Mutating a nanobody against an EthD family reductase

The target is an EthD family reductase from Agromyces.

Target sequence: MDEVKLSLIIEVPARPVEFESAFPALLDLAGTMPGLLRIETARIFPCRDGSPSPVHRTLDLYFDSYRTASRATDTPLAKTFFDGLTGAGGRFTRLLGHVETHATACAVPSGMQWPAREAALAGQAA

Starting nanobody, numbered sequentially along the chain: QVQLQESGGGLVQAGGSLRLSCAASGSIATIGIWGWYRQAPGKQREFVAISLPFLPDYAGSVKGRFTISRDNAKNTVYLQMNSLEPEDTAVYYCNVLRNFRNYWGQGTQVTVSA

The two are predicted to dock like this:
């Protein structure tokens, strides 16, 4: 599967409290995009030297293909979502990318036993 | 959890006006997106209007003729429909989107005669 994600890199708004009060509704609206598989968002920590990050949030919208993502973002409700972000004071960069997923070995400390079969199946079901 | 009740539909001649209302059980005044959708016979349900906390938006076919508004004290949203055309004939549905869940009313019939 060649998942595609639309990443929004949202700069620190002039009025962060006002932006954050509007964001839950905007997030709900993003959830209506057709063919959307999942959403991830992150509030960005300050830089390690304590200085503020220029980025306030990231928002990642996942789709099963470039075509699906393109069609979803061309809808009237998607336009309303992007305009709403701007209206709430958000400036953002839109990035569309192929998702590459790399499984790594599950790290198990030396001497530890794996949980029973049900736990392994639960991980597989998630 | 959220129940929606539409009212205000009816029969009207082309060029006329109607005002639809949608009342909700419970309070959704501070967070929530109200919307109006419509469905003509044999067609897919289509977007009409949406009320974000600070920005309404409309389908192109109704822009300038329809106005969405809300009264948070009454937990009610309205759709003022002016300059109605026969192609506006449909069942109109109220919608609330909250926490990624859509809640729908039962619909109210609007019929616009030539």
């Amino acid at each position: 599967m060649d998942e595609v994600k639309l990443s929004l890199i949202i700069e620190v708004p002039a009025r962060p409290v006002e932006f954050e009060s509007a964001f839950p509704a905007l997030l709900d609206l993003a959830g209506t995009m057709p063919g959307l598989l999942r959403i991830e968002t992150a509030r960005i920590f300050p830089c390690r030297d304590g200085s503020p990050s220029p980025v306030h949030r990231t928002l990642d919208l996942y789709f099963d293909s470039y075509r699906t993502a393109s069609r979803a973002t061309d809808t009237p409700l998607a336009k309303t979502f992007f305009d709403g972000l701007t209206g709430a004071g958000g400036r953002f960069t839109r990035l569309l990318g192929h998702v590459e997923t790399h499984a790594t070995a599950c790290a198990v400390p030396s001497g530890m036993q794996w949980p029973a079969r049900e736990a392994a199946l639960a991980g597989q079901a998630a | 959890q959220v129940q929606l009740q539409e009212s205000g539909g009816g029969l009207v001649q082309a060029g006329g006006s109607l005002r639809l209302s949608c009342a909700a059980s419970g309070s959704i005044a501070t967070i929530g997106i109200w919307g109006w959708y419509r469905q003509a016979p044999g067609k897919q349900r289509e977007f009409v209007a949406i009320s974000l906390p600070f920005l309404p938006d409309y389908a192109g076919s109704v822009k300038g003729r329809f106005t969405i508004s809300r009264d948070n004290a009454k937990n009610t949203v309205y759709l003022q429909m002016n300059s109605l055309e026969p192609e506006d004939t449909a069942v109109y549905y109220c919608n609330v989107l909250r926490n990624f869940r859509n809640y729908w009313g039962q619909g109210t019939q609007v019929t616009v005669s030539a």

All structures and binding effects here are computed, and experiments might show something different.

What happens when the starting nanobody, our first template, takes N to K at position 99 and F to Y at position 100, both in CDR3?

Prediction: The modelled interaction gets weaker. In the template, both residues make backbone hydrogen bonds to target D28, and F100 lies against target L27, D28, G31 and I39. The variant cannot be placed reliably, and this trial cannot separate the two mutations.

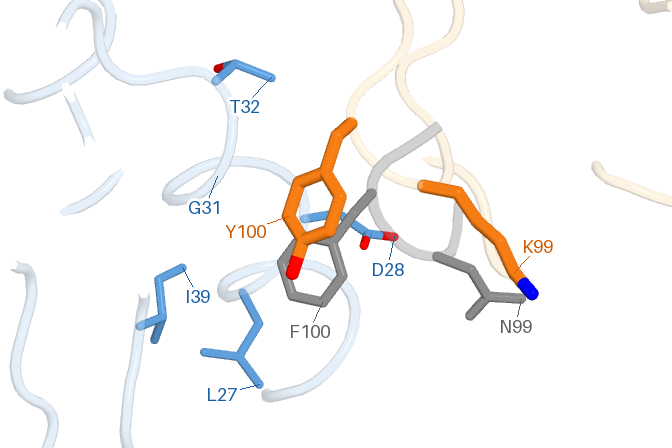
N to K at 99 and F to Y at 100 near target L27, D28, G31 and I39, with old side chains gray, new ones orange and target residues blue. Here and below, any dashes link polar atoms that lie close in one sampled model; the text follows the consensus of the predictions, so the two can differ.

How does L to F at position 52, in CDR2, fare?

Prediction: It is predicted to be deleterious. Binder L52 nestles against target L29 and T80, whereas the F52 variant has no dependable placement. A rigid ring may fit poorly where branched leucine sits.

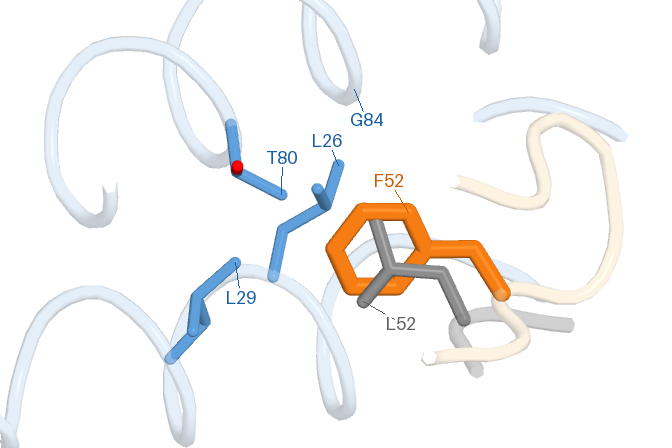
L to F at 52, with target L26, L29, T80 and G84.

What about D to Y at position 57, also in CDR2?

Prediction: Predicted binding is weaker. Binder D57 touches target T80 and hydrogen bonds to it. With tyrosine the binding geometry becomes uncertain, perhaps because its hydroxyl sits too far out to replace that bond.

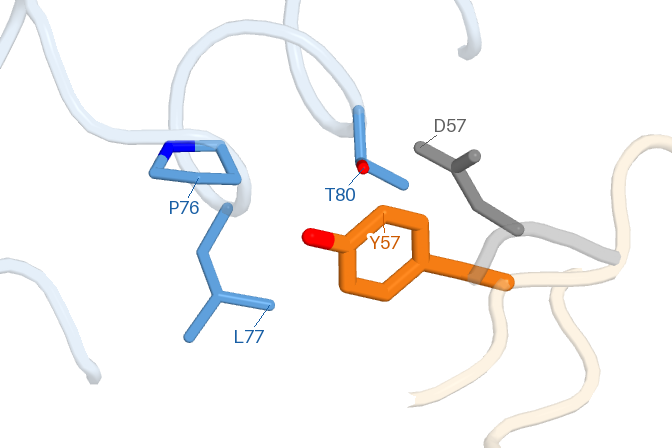
D to Y at 57, with target P76, L77 and T80.

What does G to K at position 32, in CDR1, do?

Prediction: The modelled interface improves, and this variant becomes the template. Binder G32 has no lasting target contact, but K32 reaches target A25, while binder I33 loses touch with target L29. Lysine's hydrocarbon stem can cover an alanine methyl group, which may explain the gain.

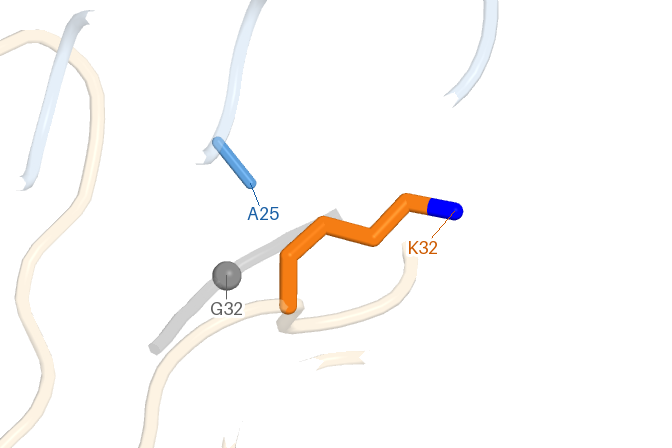
G to K at 32, with target A25.

With K32 in place, what follows from N to D at position 102, in CDR3?

Prediction: The variant is predicted to bind much worse. Binder N102 makes no steady target contact, yet the variant's position on the target becomes unclear. The contacts do not explain this.

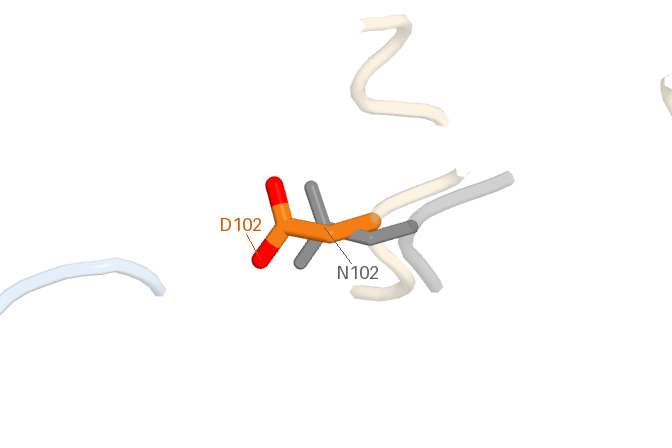
N to D at 102, with no target residue close enough to draw.

Suppose the template takes I to S at position 33, in CDR1, and N to S at position 99?

Prediction: The pair is predicted to be neutral, so the template stays. Binder S33 only grazes target A25, which I33 rests against, while binder P53 and L55 pick up contacts with target A22 and D83, respectively. S99 keeps the hydrogen bond to target D28, plausibly because a backbone bond needs no particular side chain.

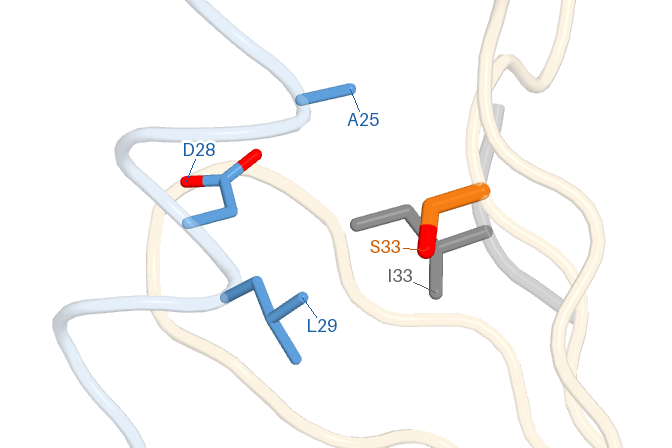
I to S at 33, with target A25, D28 and L29.

How does the template respond to L to N at position 52 together with L to M at position 97, in CDR3?

Prediction: The modelled interface deteriorates sharply. Both leucines touch target L29, with L52 also meeting target T80 and L97 meeting target D28 and T32. The variant finds no reliable arrangement. Polar asparagine or flexible methionine could each disturb this nonpolar cluster.

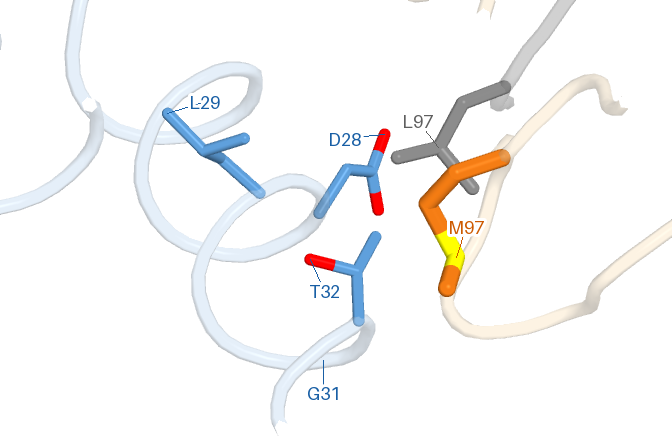
L to M at 97, with target D28, L29, G31 and T32.

And L to Y at position 97, by itself?

Prediction: Predicted binding is far weaker. The leucine's fit against target D28, L29 and T32 gives way to an uncertain complex. The space along this target helix may be too tight for an aromatic ring.

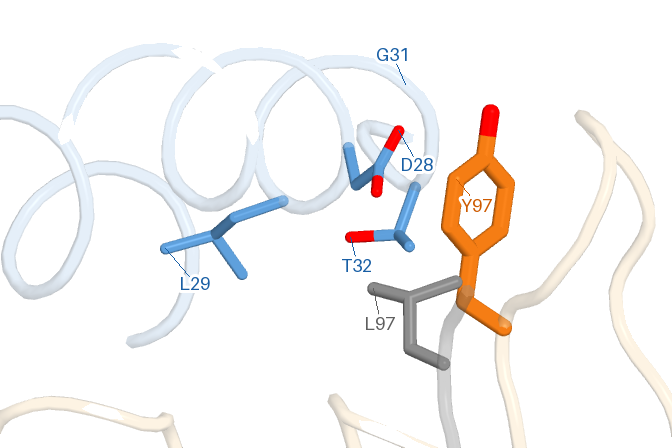
L to Y at 97, with target D28, L29, G31 and T32.

What comes of D to L at position 57?

Prediction: This mutation is predicted to be strongly deleterious, and no trustworthy placement emerges. Leucine is close to aspartate in size, but its side chain cannot hydrogen bond to target T80. Together with the tyrosine result, this suggests that the position needs a short polar group.

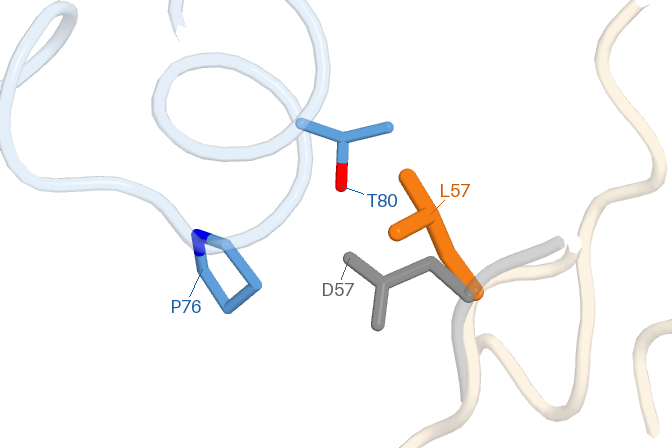
D to L at 57, laid onto the earlier design's pose, with target P76 and T80.

What if CDR2 takes both L to T at position 52 and F to K at position 54?

Prediction: The modelled interaction gets much weaker, and the binder's orientation is left in doubt. In the template, L52 meets target L29 and T80, and F54 covers target A22 and A88. Threonine offers less nonpolar surface, and lysine brings charge to an alanine patch, so either could be responsible.

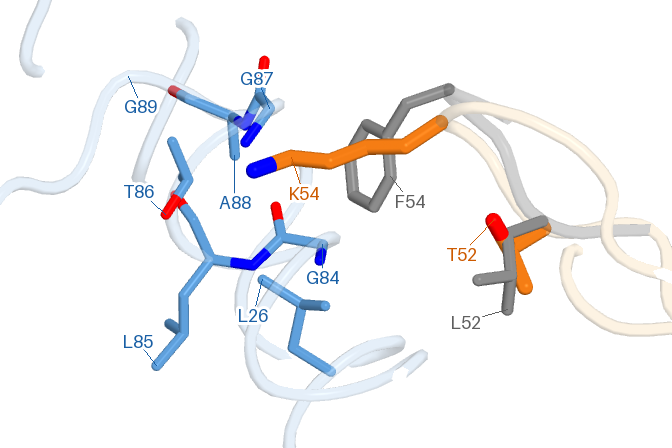
L to T at 52 and F to K at 54, laid onto the earlier design's pose, with target L26, G84, G87 and A88.

Does I to L at position 33 make a difference?

Prediction: Predicted binding is essentially unchanged, and the template keeps I33. Leucine preserves the contact with target A25 and also reaches target L29. An added contact evidently need not bring a gain.

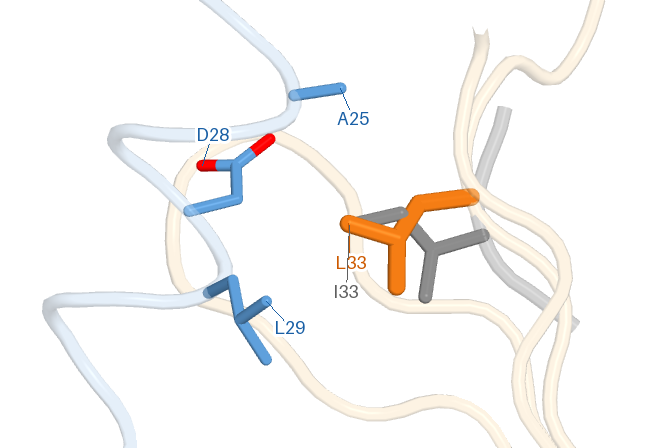
I to L at 33, with target A25, D28 and L29.

Where does F to W at position 100 lead?

Prediction: The design is predicted to bind far worse. Binder F100 fits among target L27, D28, G31 and I39, but the tryptophan variant cannot be positioned with confidence. Its larger double ring may overfill that hollow.

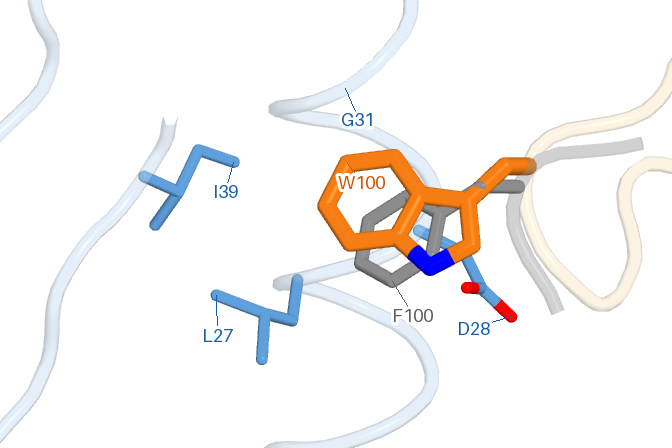
F to W at 100, with target L27, D28, G31 and I39.

What about F to Y at position 100, this time alone?

Prediction: Here the modelled interface deteriorates greatly, leaving the docking uncertain. Tyrosine adds only a hydroxyl, which may crowd target L27 or I39 or be buried without a partner. This mutation could therefore account for the first trial's loss, although that trial uses an earlier template.

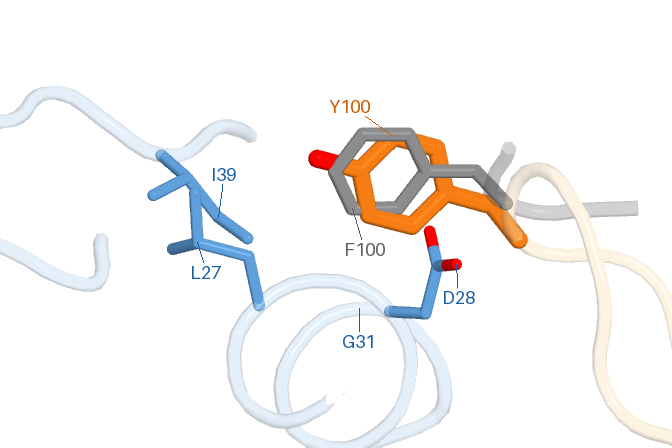
F to Y at 100, with target L27, D28, G31 and I39.

How does D to N at position 57 fare alongside N to D at position 102?

Prediction: Predicted binding is stronger, and both mutations enter the template. Binder N57 keeps the contact and hydrogen bond with target T80 and adds a bond to the backbone of target P76. Unlike aspartate, an amide can donate hydrogen to a backbone carbonyl. D102 has no steady target contact and is predicted to be deleterious alone, so N57 is the likelier source of the gain, though it is never tried separately.

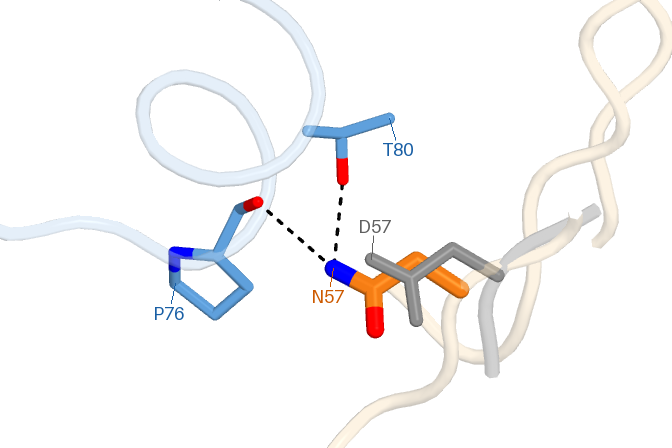
D to N at 57, with target P76 and T80.

On this template, what is the effect of I to P at position 33 with F to L at position 100?

Prediction: The combination is predicted to be highly deleterious, with no settled binding arrangement. Here the template's I33 touches target A25 and L29, and F100 occupies its hollow by target L27 and G31. Proline may distort CDR1 and leucine may underfill the hollow, but their effects cannot be told apart.

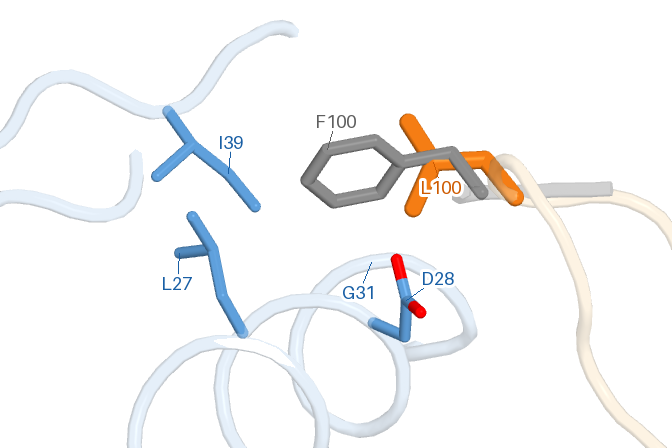
F to L at 100, with target L27, D28, G31 and I39.

What happens with F to W at position 54?

Prediction: The modelled interaction gets much stronger, making this the template. Binder W54 retains phenylalanine's contacts with target A22 and A88 and extends to target L26, G84 and G87. It also hydrogen bonds to the backbone of target G84. Glycines and alanines leave room and expose backbone, which probably suits a broad ring carrying an NH donor.

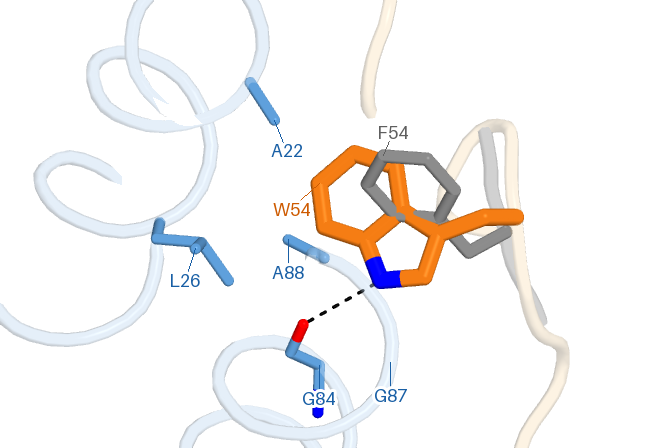
F to W at 54, with target A22, L26, G84, G87 and A88.

Next door, what does L to D at position 55 do?

Prediction: The variant is predicted to bind much worse. Binder L55 leans on target D83, while D55 holds no steady contact. Binder I50 and L52 also lose target T80, and W54 loses its bond to target G84, although binder P53 gains target A25. Repulsion between the aspartates may shift the whole loop.

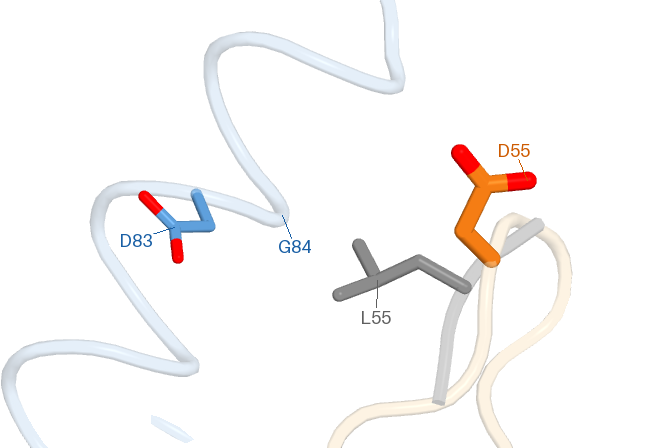
L to D at 55, with target D83 and G84.

How does I to M at position 33 turn out?

Prediction: Predicted binding is weaker. Methionine touches target L29 as well as A25, but binder L52 and L97 both lose target L29, and L52 also loses target T80. The longer side chain seems to displace its neighbours, which the earlier serine and leucine variants do not.

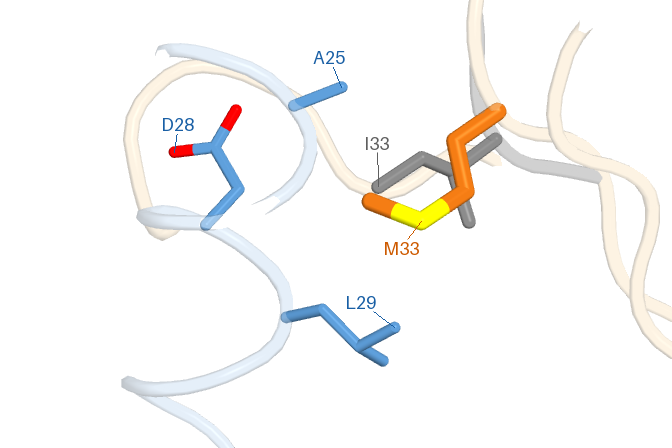
I to M at 33, with target A25, D28 and L29.

The best design carries G to K at position 32, F to W at position 54, D to N at position 57 and N to D at position 102. It is predicted to bind far better than the starting nanobody, with a confidently modelled interface.

Final sequence: QVQLQESGGGLVQAGGSLRLSCAASGSIATIKIWGWYRQAPGKQREFVAISLPWLPNYAGSVKGRFTISRDNAKNTVYLQMNSLEPEDTAVYYCNVLRNFRDYWGQGTQVTVSA

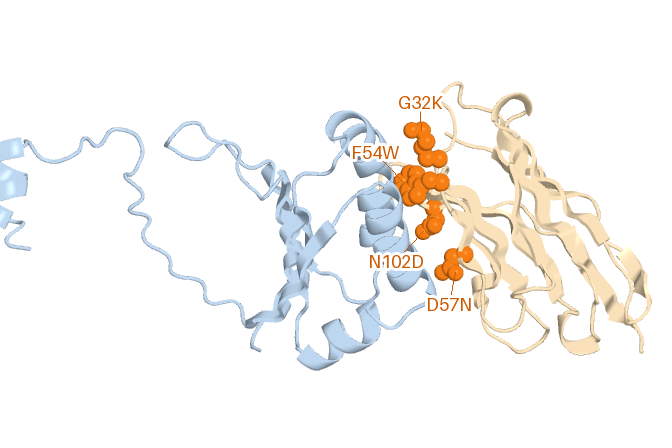
The final complex, with the target pale blue, the binder pale orange and the side chains that differ from the start as orange spheres.

Against this largely helical site, the predictions favor closely fitted nonpolar side chains supported by well-placed hydrogen bonds. In the binder's CDR2, they favor tryptophan at 54 for the open patch around target G84, leucine at 52 against target L29 and T80, and leucine at 55 beside target D83. Position 57 appears to need a short polar side chain, preferably asparagine, to bond with target T80 and P76. Binder F47 and I50 also touch this part of the target but are untested.

In CDR3, the predictions favor leucine at 97 and phenylalanine at 100, with the backbone at 99 and 100 bonding to target D28. In CDR1, lysine at 32 is predicted to be beneficial, though its contact with target A25 does not persist in the final model, and position 33 accepts isoleucine or leucine. D102 is carried along without evidence of a benefit of its own.

The predictions argue against aromatic rings at binder positions 52, 57 and 97, leucine at 57, tyrosine or tryptophan at 100, aspartate at 55 and methionine at 33. Extra bulk seems to pay only where the target leaves room for it.